# A nanobody against a helical face of a HEAT repeat protein

The target was a HEAT repeat domain-containing protein from Photobacterium: MESKQAVSLMQTLLVNLLQQRQWSAAAPIAKWLSVNGDEAACALCPQIYNHLSLFDEALQALAMVPINMRRQPVVRRAEAVTLFELGYPQLAKEVLLSAVSGDYRELAA

The starting binder was this nanobody: QLQLVESGGGLVQAGGSMRLSCAASRNIFPYAVGWHRQAPGKQRELVAKIFAKSTDYADSVKGRFTISRDNTKNTVYLQMNSLKVEDTAVYYCAASIVSSGKVYWGQGTQVTVSS

A model of the two together, with the target as the first chain:
Amino acid sequence: MESKQAVSLMQTLLVNLLQQRQWSAAAPIAKWLSVNGDEAACALCPQIYNHLSLFDEALQALAMVPINMRRQPVVRRAEAVTLFELGYPQLAKEVLLSAVSGDYRELAA
Amino acid sequence: QLQLVESGGGLVQAGGSMRLSCAASRNIFPYAVGWHRQAPGKQRELVAKIFAKSTDYADSVKGRFTISRDNTKNTVYLQMNSLKVEDTAVYYCAASIVSSGKVYWGQGTQVTVSS
């Protein structure tokens, strides 16, 4: 079942699992949604993996976040946590302190 | 704070191969790293990108170019095979942290492909 009905059901399930802080159950749902083109679920994957202390997986999930969503607070906070836990606290601080401005250019150009 | 130095460019005959290196002054692993190129009179374009275990390529180089990383040497490579005259450009290495918007650039290295 690859219809938009399946995607809608999985989105509802993900929201419920996240509200209940069921991170272990949420992870495969968020990943499935990401593979099926759900950009919002993709942006949540790093946070979910961080709660599971799966920091290498969180970094990989950050690589998959669409460019237009990378500056969202949930992604920025998740990247900071991931970097801090991987042993890069100065980079984590840079993420939290950085501002979106016309003076910076994104790598993904 | 992050410094990038490209090397490996030069003159090569069409159909030949060349490997570019981007040496970083610090651990490169947490950065998204890309190779860009700018041919005379053209806009700079992304050629290849690596972040974590994910790689991506411009359509014009797929199957011919391979990006890779050696974390023990803090170096990212671009292996260029089956080179064409249209690959002639200055190649730049760039690195960023995904959500920060700050991009660190190298100085560039010239690749010239002769027919």
């Amino acid at each position: 079942m690859e219809s938009k009905q399946a995607v809608s059901l999985m989105q509802t399930l993900l929201v419920n699992l996240l509200q209940q802080r069921q991170w272990s159950a949420a992870a495969p749902i968020a990943k499935w949604l990401s593979v099926n083109g759900d950009e919002a679920a993709c942006a949540l994957c790093p946070q979910i993996y961080n709660h599971l202390s799966l920091f290498d997986e969180a970094l990989q999930a950050l690589a998959m976040v669409p460019i237009n969503m990378r500056r969202q607070p949930v992604v920025r906070r998740a990247e900071a946590v991931t970097l801090f836990e991987l042993g890069y606290p100065q980079l984590a601080k840079e993420v939290l302190l950085s501002a979106v401005s016309g003076d910076y250019r994104e790598l993904a150009a | 704070q992050l410094q990038l130095v490209e090397s490996g460019g030069g003159l090569v005959q069409a159909g030949g191969s060349m490997r570019l290196s981007c040496a970083a002054s610090r651990n490169i692993f947490p950065y998204a790293v890309g190779w860009h190129r700018q041919a005379p009179g053209k806009q700079r374009e992304l050629v290849a990108k690596i972040f974590a275990k994910s790689t991506d390529y411009a359509d014009s180089v797929k199957g011919r170019f391979t990006i890779s990383r050696d974390n023990t040497k803090n170096t990212v490579y671009l292996q260029m095979n089956s080179l064409k005259v249209e690959d002639t450009a200055v190649y730049y290495c760039a690195a960023s942290i995904v959500s920060s918007g700050k991009v660190y650039w190298g100085q560039g290295t010239q690749v010239t492909v002769s027919s």

Numbering is sequential along each chain and follows no antibody scheme. The site was mostly helical, with nonpolar target residues such as L59, L62, Y88 and L91 among polar ones such as Q60, R70, E79 and E94. The binder's CDR1 loop lay against the target's L59, Y88 and L91, CDR2 against the helix from L59 to A63, and CDR3 around E79.

All structures and binding effects described here are computational predictions, not measurements. Each mutant was compared with the template, the best design up to that point.

## The nonpolar contacts of the three loops

The first mutant combined F51Y in CDR2 with A94W in CDR3. F51 had rested on the target's L59, L62 and A63, while A94 had only grazed target L107. The pair is expected to hurt. The complex could not be modelled with confidence, so no contacts explained the result, and neither replacement could be blamed alone.

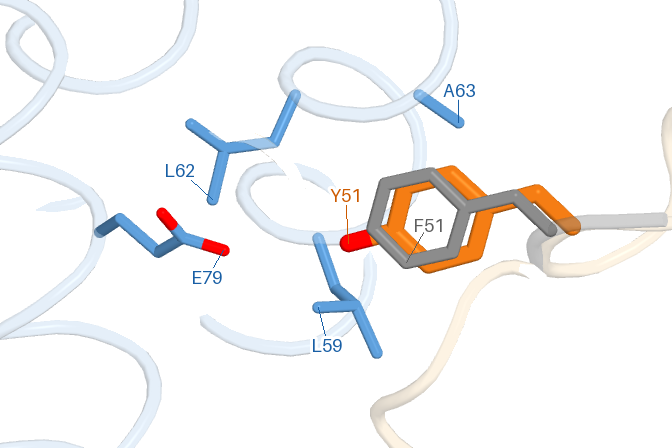
F51Y is shown with the old side chain in gray, the new one in orange, and target L59, L62, A63 and E79 in blue. Throughout, dashed lines are the polar contacts of just the one model drawn; the discussion ignores those that don't recur across predictions.

V103T changed a CDR3 valine that had brushed target L107. It is expected to make no real difference to binding. The threonine made no lasting contact with the target, which suggested a position too peripheral for this change in polarity to matter.

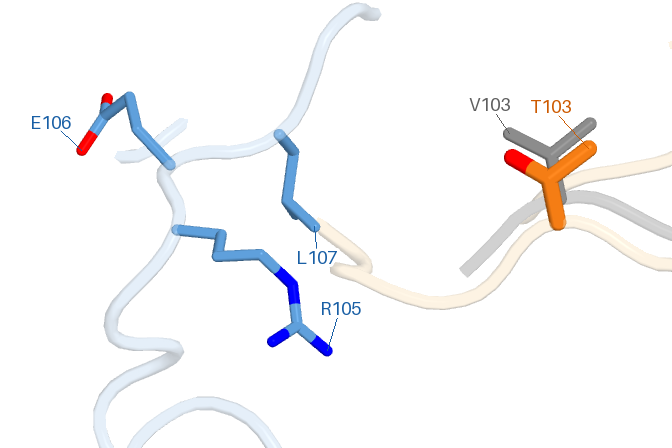
V103T is shown with target R105, E106 and L107.

I97L moved the branch point of a CDR3 side chain that had lain against target E79 and L91. This mutant is expected to be a much stronger binder, and it became the template. The leucine kept target L91 and exchanged E79 for V95. Its shape probably directed its methyl groups toward a nonpolar patch, a better partner for them than a carboxylate.

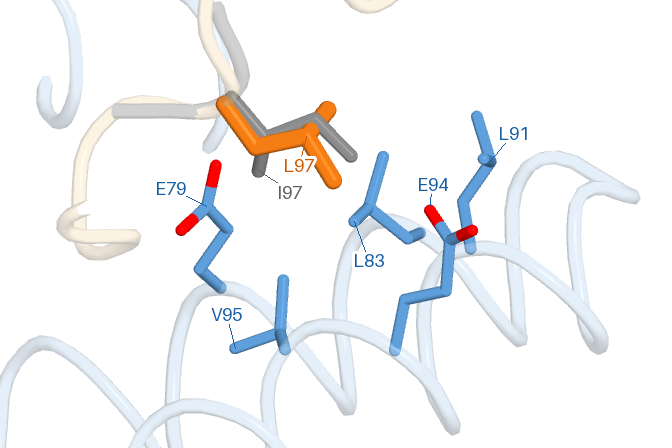
I97L is shown among target E79, L83, L91, E94 and V95.

In CDR1, F29Y added a hydroxyl to a ring that had touched target L59 and Y88. The replacement is expected to help and was carried forward. Y29 stayed on target L59 and hydrogen-bonded to D56, so the likely benefit was a polar bond added to existing packing. Elsewhere, binder L97 reached target L83, and binder V98 reached target L62.

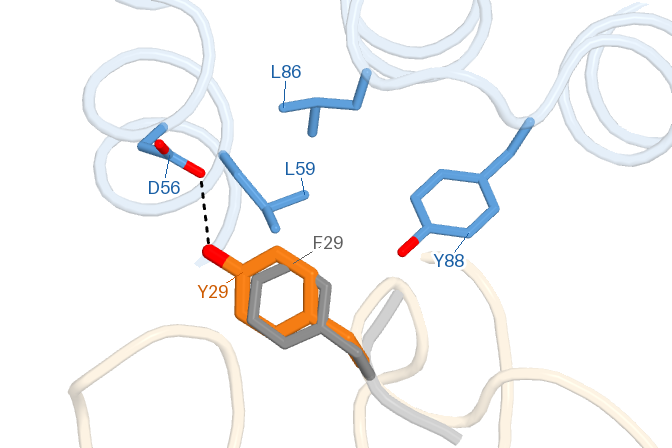
F29Y is shown with target D56, L59, L86 and Y88.

## CDR2 and CDR3 at the target's Q60 and E79

A52T enlarged a CDR2 alanine that had sat against target L59 and Q60. The result is expected to be a weaker binder. T52 kept both contacts, but binder K53 and S54 lost their hydrogen bonds to Q60, although binder N27 gained one to target Y88. The branched side chain may have nudged CDR2 out of position.

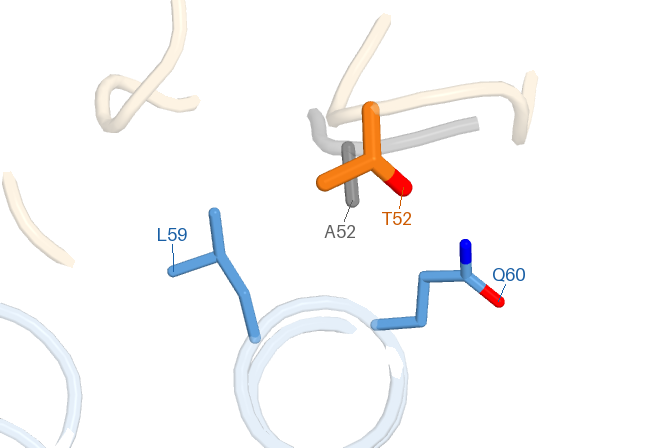
A52T is shown beside target L59 and Q60.

Next door, K53G removed the side chain of a residue that had made a backbone hydrogen bond with target Q60. It is expected to hurt. G53 had no persistent target contact, and binder S54 also let go of Q60. Glycine's flexibility probably loosened the turn, since even a backbone bond depends on the conformations that a residue favors.

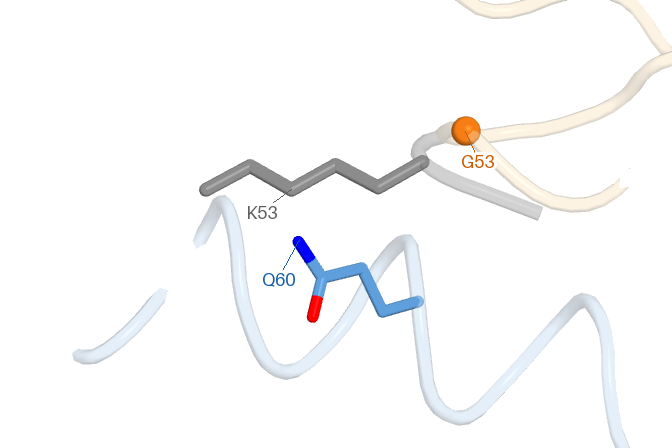
K53G is shown with target Q60.

In CDR3, S99V replaced a serine that had leaned on target R76, made backbone hydrogen bonds with R76 and E79, and bonded to E79 through its hydroxyl. A much weaker binder is expected. The valine touched target L62, R70, V75 and E79, but of those bonds it kept only the backbone one with E79. Binder Y29 and V98 gained contacts while CDR2 lost several. The extra packing apparently could not pay for depriving a carboxylate of its hydroxyl partner.

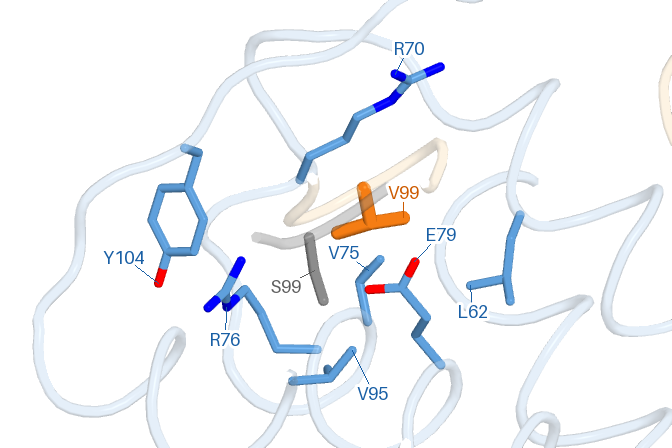
S99V is shown with target residues including L62, R70, V75, R76 and E79.

R26H and A52G came together. In CDR1, R26 had formed a salt bridge with target E94, while A52 had contacted target L59 and Q60. The combination is expected to hurt. Neither new residue held on to the target, and binder S54 lost its bond to Q60, though binder K53 and V103 gained packing. Either replacement could have been responsible, but together with A52T, the result suggested that alanine was a good size for position 52.

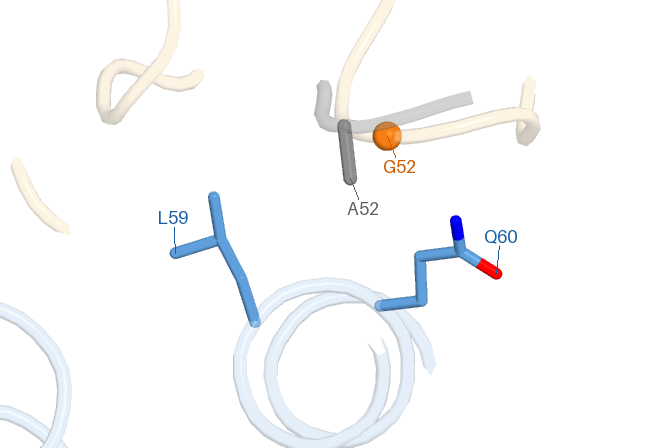
A52G is shown next to target L59 and Q60.

## Around the target's R70 and the tip of CDR3

Another mutant joined A32E in CDR1 to F51L in CDR2. A32 had scarcely reached target L107, and F51 had covered target L59, L62 and A63. This pair is expected to help, and both replacements entered the template. E32 formed a salt bridge with target R70, while L51 kept L59 and A63. Binder S54 switched to a backbone bond with target Q60, and binder R26 lost its bridge to target E94. The new acid plausibly offset repulsion between R70 and binder K49, now close by, but neither replacement was tested alone.

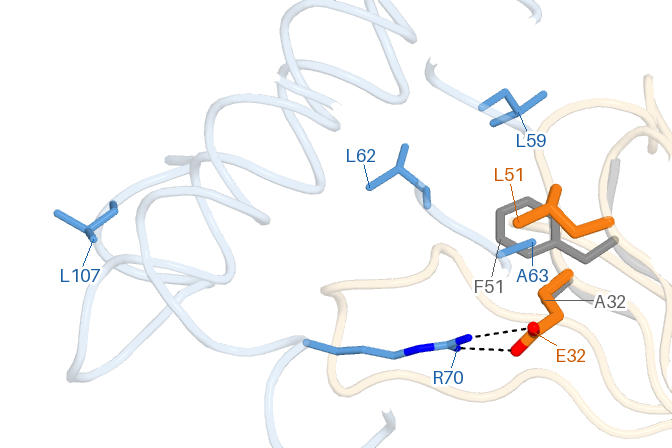
F51L and A32E are shown with target L59, L62, A63, R70 and L107.

S100T added a methyl group to a CDR3 serine in only faint contact with target E79 and S98. Binding is expected to stay about the same, and the serine was kept. T100 settled against target V95 and S98, but binder L97 lost target L83, so gain and loss may have cancelled.

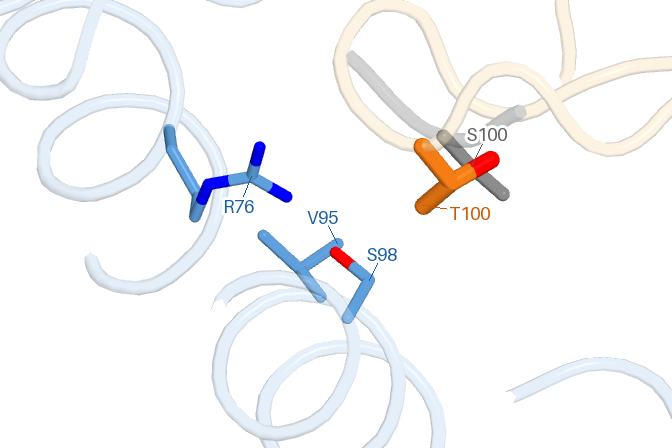
S100T is shown with target R76, V95 and S98.

V98N put an amide in place of a CDR3 valine that had nestled against target L62 and R70 and made a backbone hydrogen bond with E79. It is expected to hurt badly. N98 kept L62, bonded to E79 and made a backbone bond with R70, but the binder shifted on the target. Despite new contacts elsewhere, binder E32 lost its salt bridge and binder L51 left target A63. Satisfying the amide seemed to come at the expense of the overall fit.

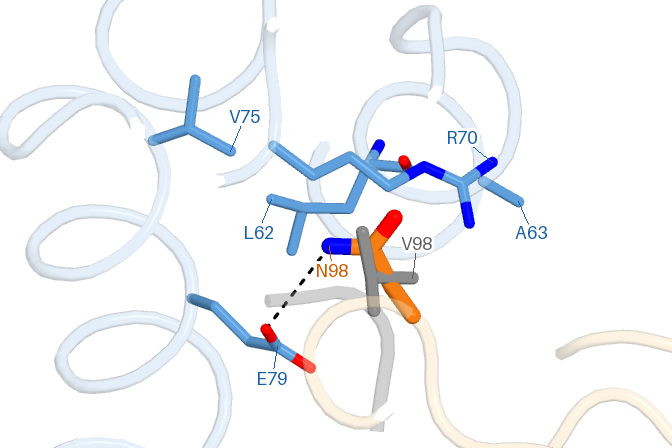
V98N is shown among target L62, A63, R70, V75 and E79.

V98T changed the same valine, lying on target L62 and R70, by swapping one methyl for a hydroxyl. This mutant is expected to be a weaker binder. T98 retained the valine's contacts and binder L51 gained L62, but binder K53 and S54 lost their backbone bonds with target Q60. Because threonine nearly matches valine in shape, the two replacements at 98 pointed to a preference for a nonpolar side chain.

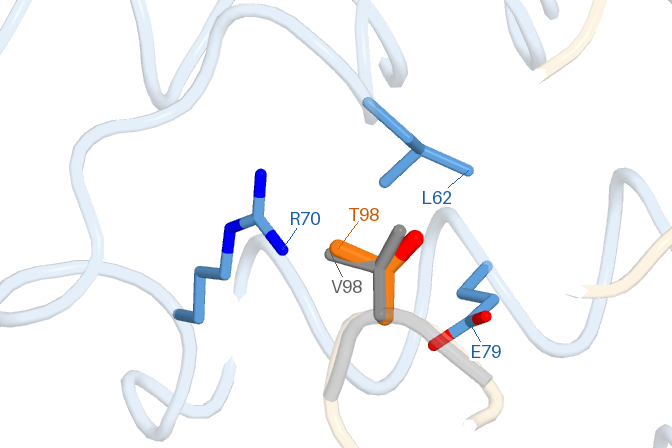
V98T is shown with target L62, R70 and E79.

E32R reversed the charge of the binder residue that had paired with target R70. The reversal is expected to hurt. R32 bridged to target E106 and touched L107, and binder L46 and G101 also gained contacts near the target's C-terminus. However, R32 lay close to R70, and turning that attraction into repulsion probably outweighed the additions.

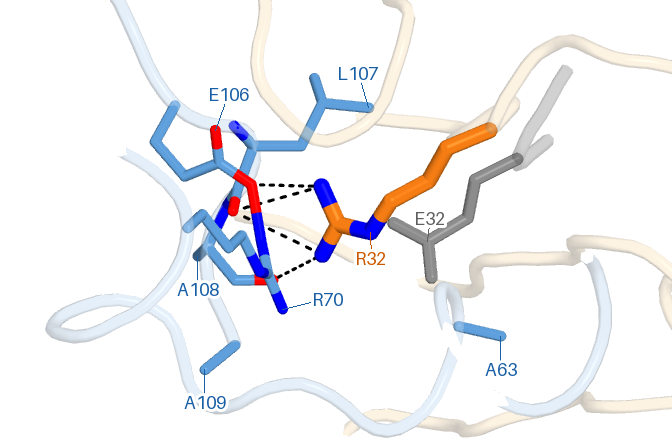
E32R is shown with target residues including R70, E106 and L107.

## CDR3 and CDR1 along the target's central helices

R26W was paired with S99T. In this template binder R26 had only skimmed target Q90, while binder S99 had hydrogen-bonded with target R76 and E79. The pair is expected neither to help nor to hurt, and it was not kept. W26 found no stable partner. T99 preserved both bonds with E79 and touched target V75 and R76, although binder K53, S54 and Y104 lost hydrogen bonds. The contrast with the similarly shaped valine suggested that the hydroxyl mattered at 99, with the caveat that two residues changed here.

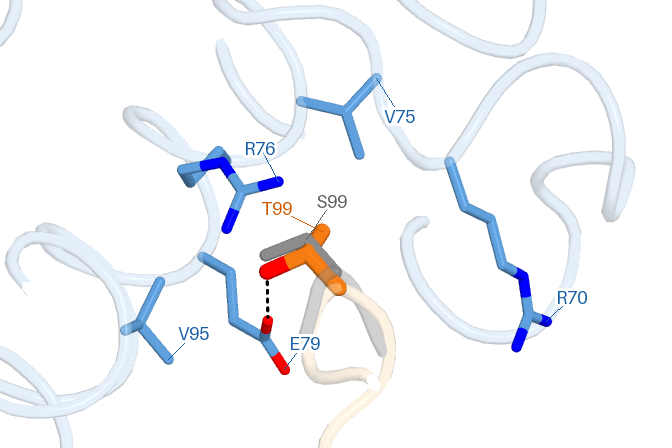
S99T is shown with target R70, V75, R76, E79 and V95.

L97K and S99A changed CDR3 in two places. L97 had contacted target L83, L91, E94 and V95, and S99 had offered its hydroxyl to target E79. A weaker binder is expected. K97 formed a salt bridge with E94 and touched E79 and V95, but gave up L83 and L91. A99 lay on target V75 and R76, bonding to E79 only through the backbone. Lost nonpolar packing, the missing hydroxyl or both could have caused the decline.

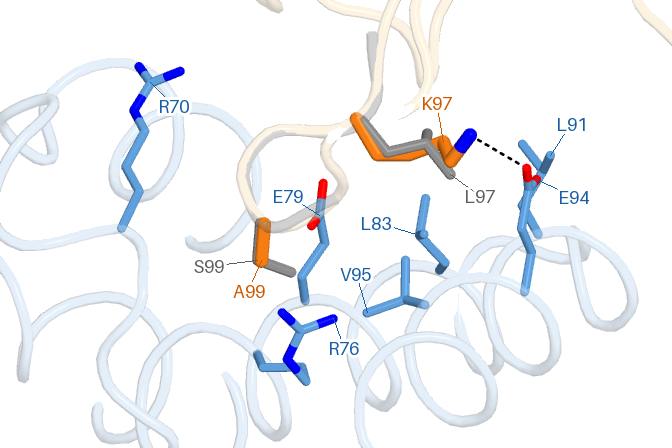
S99A and L97K are shown with target residues including R76, E79, L83, L91 and E94.

G101D placed an acid at a CDR3 position that had no regular contact with the target. It is expected to leave binding essentially unchanged, so the template stood. D101 did form a salt bridge with target R71, but such pairs at an interface's edge compete with water, which may be why it added little.

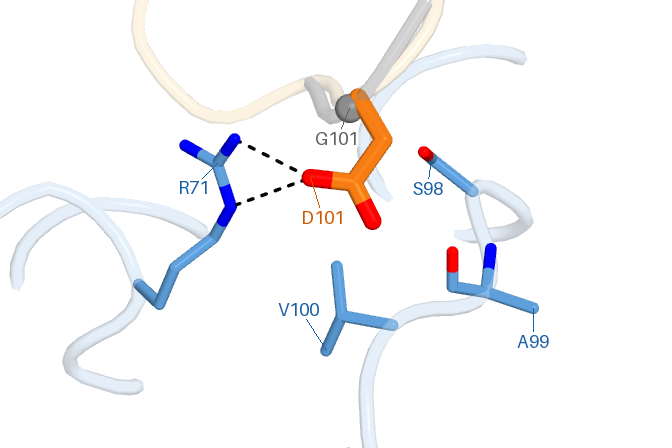
G101D is shown with target R71, S98, A99 and V100.

P30F replaced a CDR1 proline that had rested on target Y88 and L91. This mutant is expected to be a far weaker binder. F30 kept those contacts and added target L59, L83 and L86, while binder R26 and Y31 engaged target E94. Yet binder N27 left target Y88, Y29 lost its bond to target D56, and A52 came off target Q60. The large ring, or the loss of proline's rigidity, probably distorted the loop.

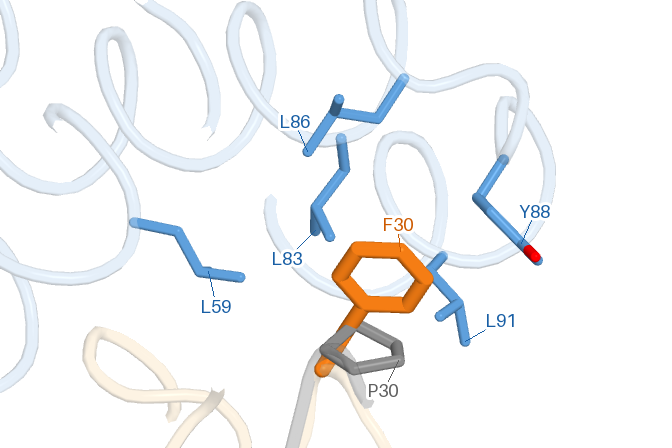
P30F is shown among target L59, L83, L86, Y88 and L91.

## The whole interface

The best design carried F29Y, A32E, F51L and I97L, and it is expected to be a much stronger binder than the start. Its interface was modelled with confidence.

Its sequence was: QLQLVESGGGLVQAGGSMRLSCAASRNIYPYEVGWHRQAPGKQRELVAKILAKSTDYADSVKGRFTISRDNTKNTVYLQMNSLKVEDTAVYYCAASLVSSGKVYWGQGTQVTVSS

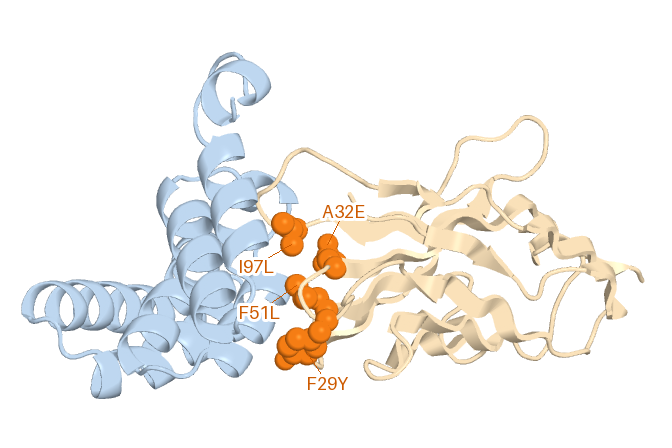
The final complex is shown with the target in pale blue, the binder in pale orange, and the side chains that differ from the start as orange spheres.

In the binder's CDR3, the predictions favored leucine at 97 against target L83, L91 and V95, nonpolar valine at 98 against target L62 and R70, and a small hydroxyl-bearing side chain at 99 for target E79. In CDR1 they favored tyrosine at 29 for target D56, proline at 30 on target Y88 and L91, and an acid at 32 facing target R70. In CDR2 they favored alanine at 52 and a turn able to bond with target Q60, while leucine at 51 was supported only in combination with E32.

Replacements at binder positions 100, 101 and 103 made little predicted difference. The predictions argued against polar side chains at 98, valine at 99, a bulky ring at 30, positive charge at 32 and glycine at 53, even where these brought new contacts.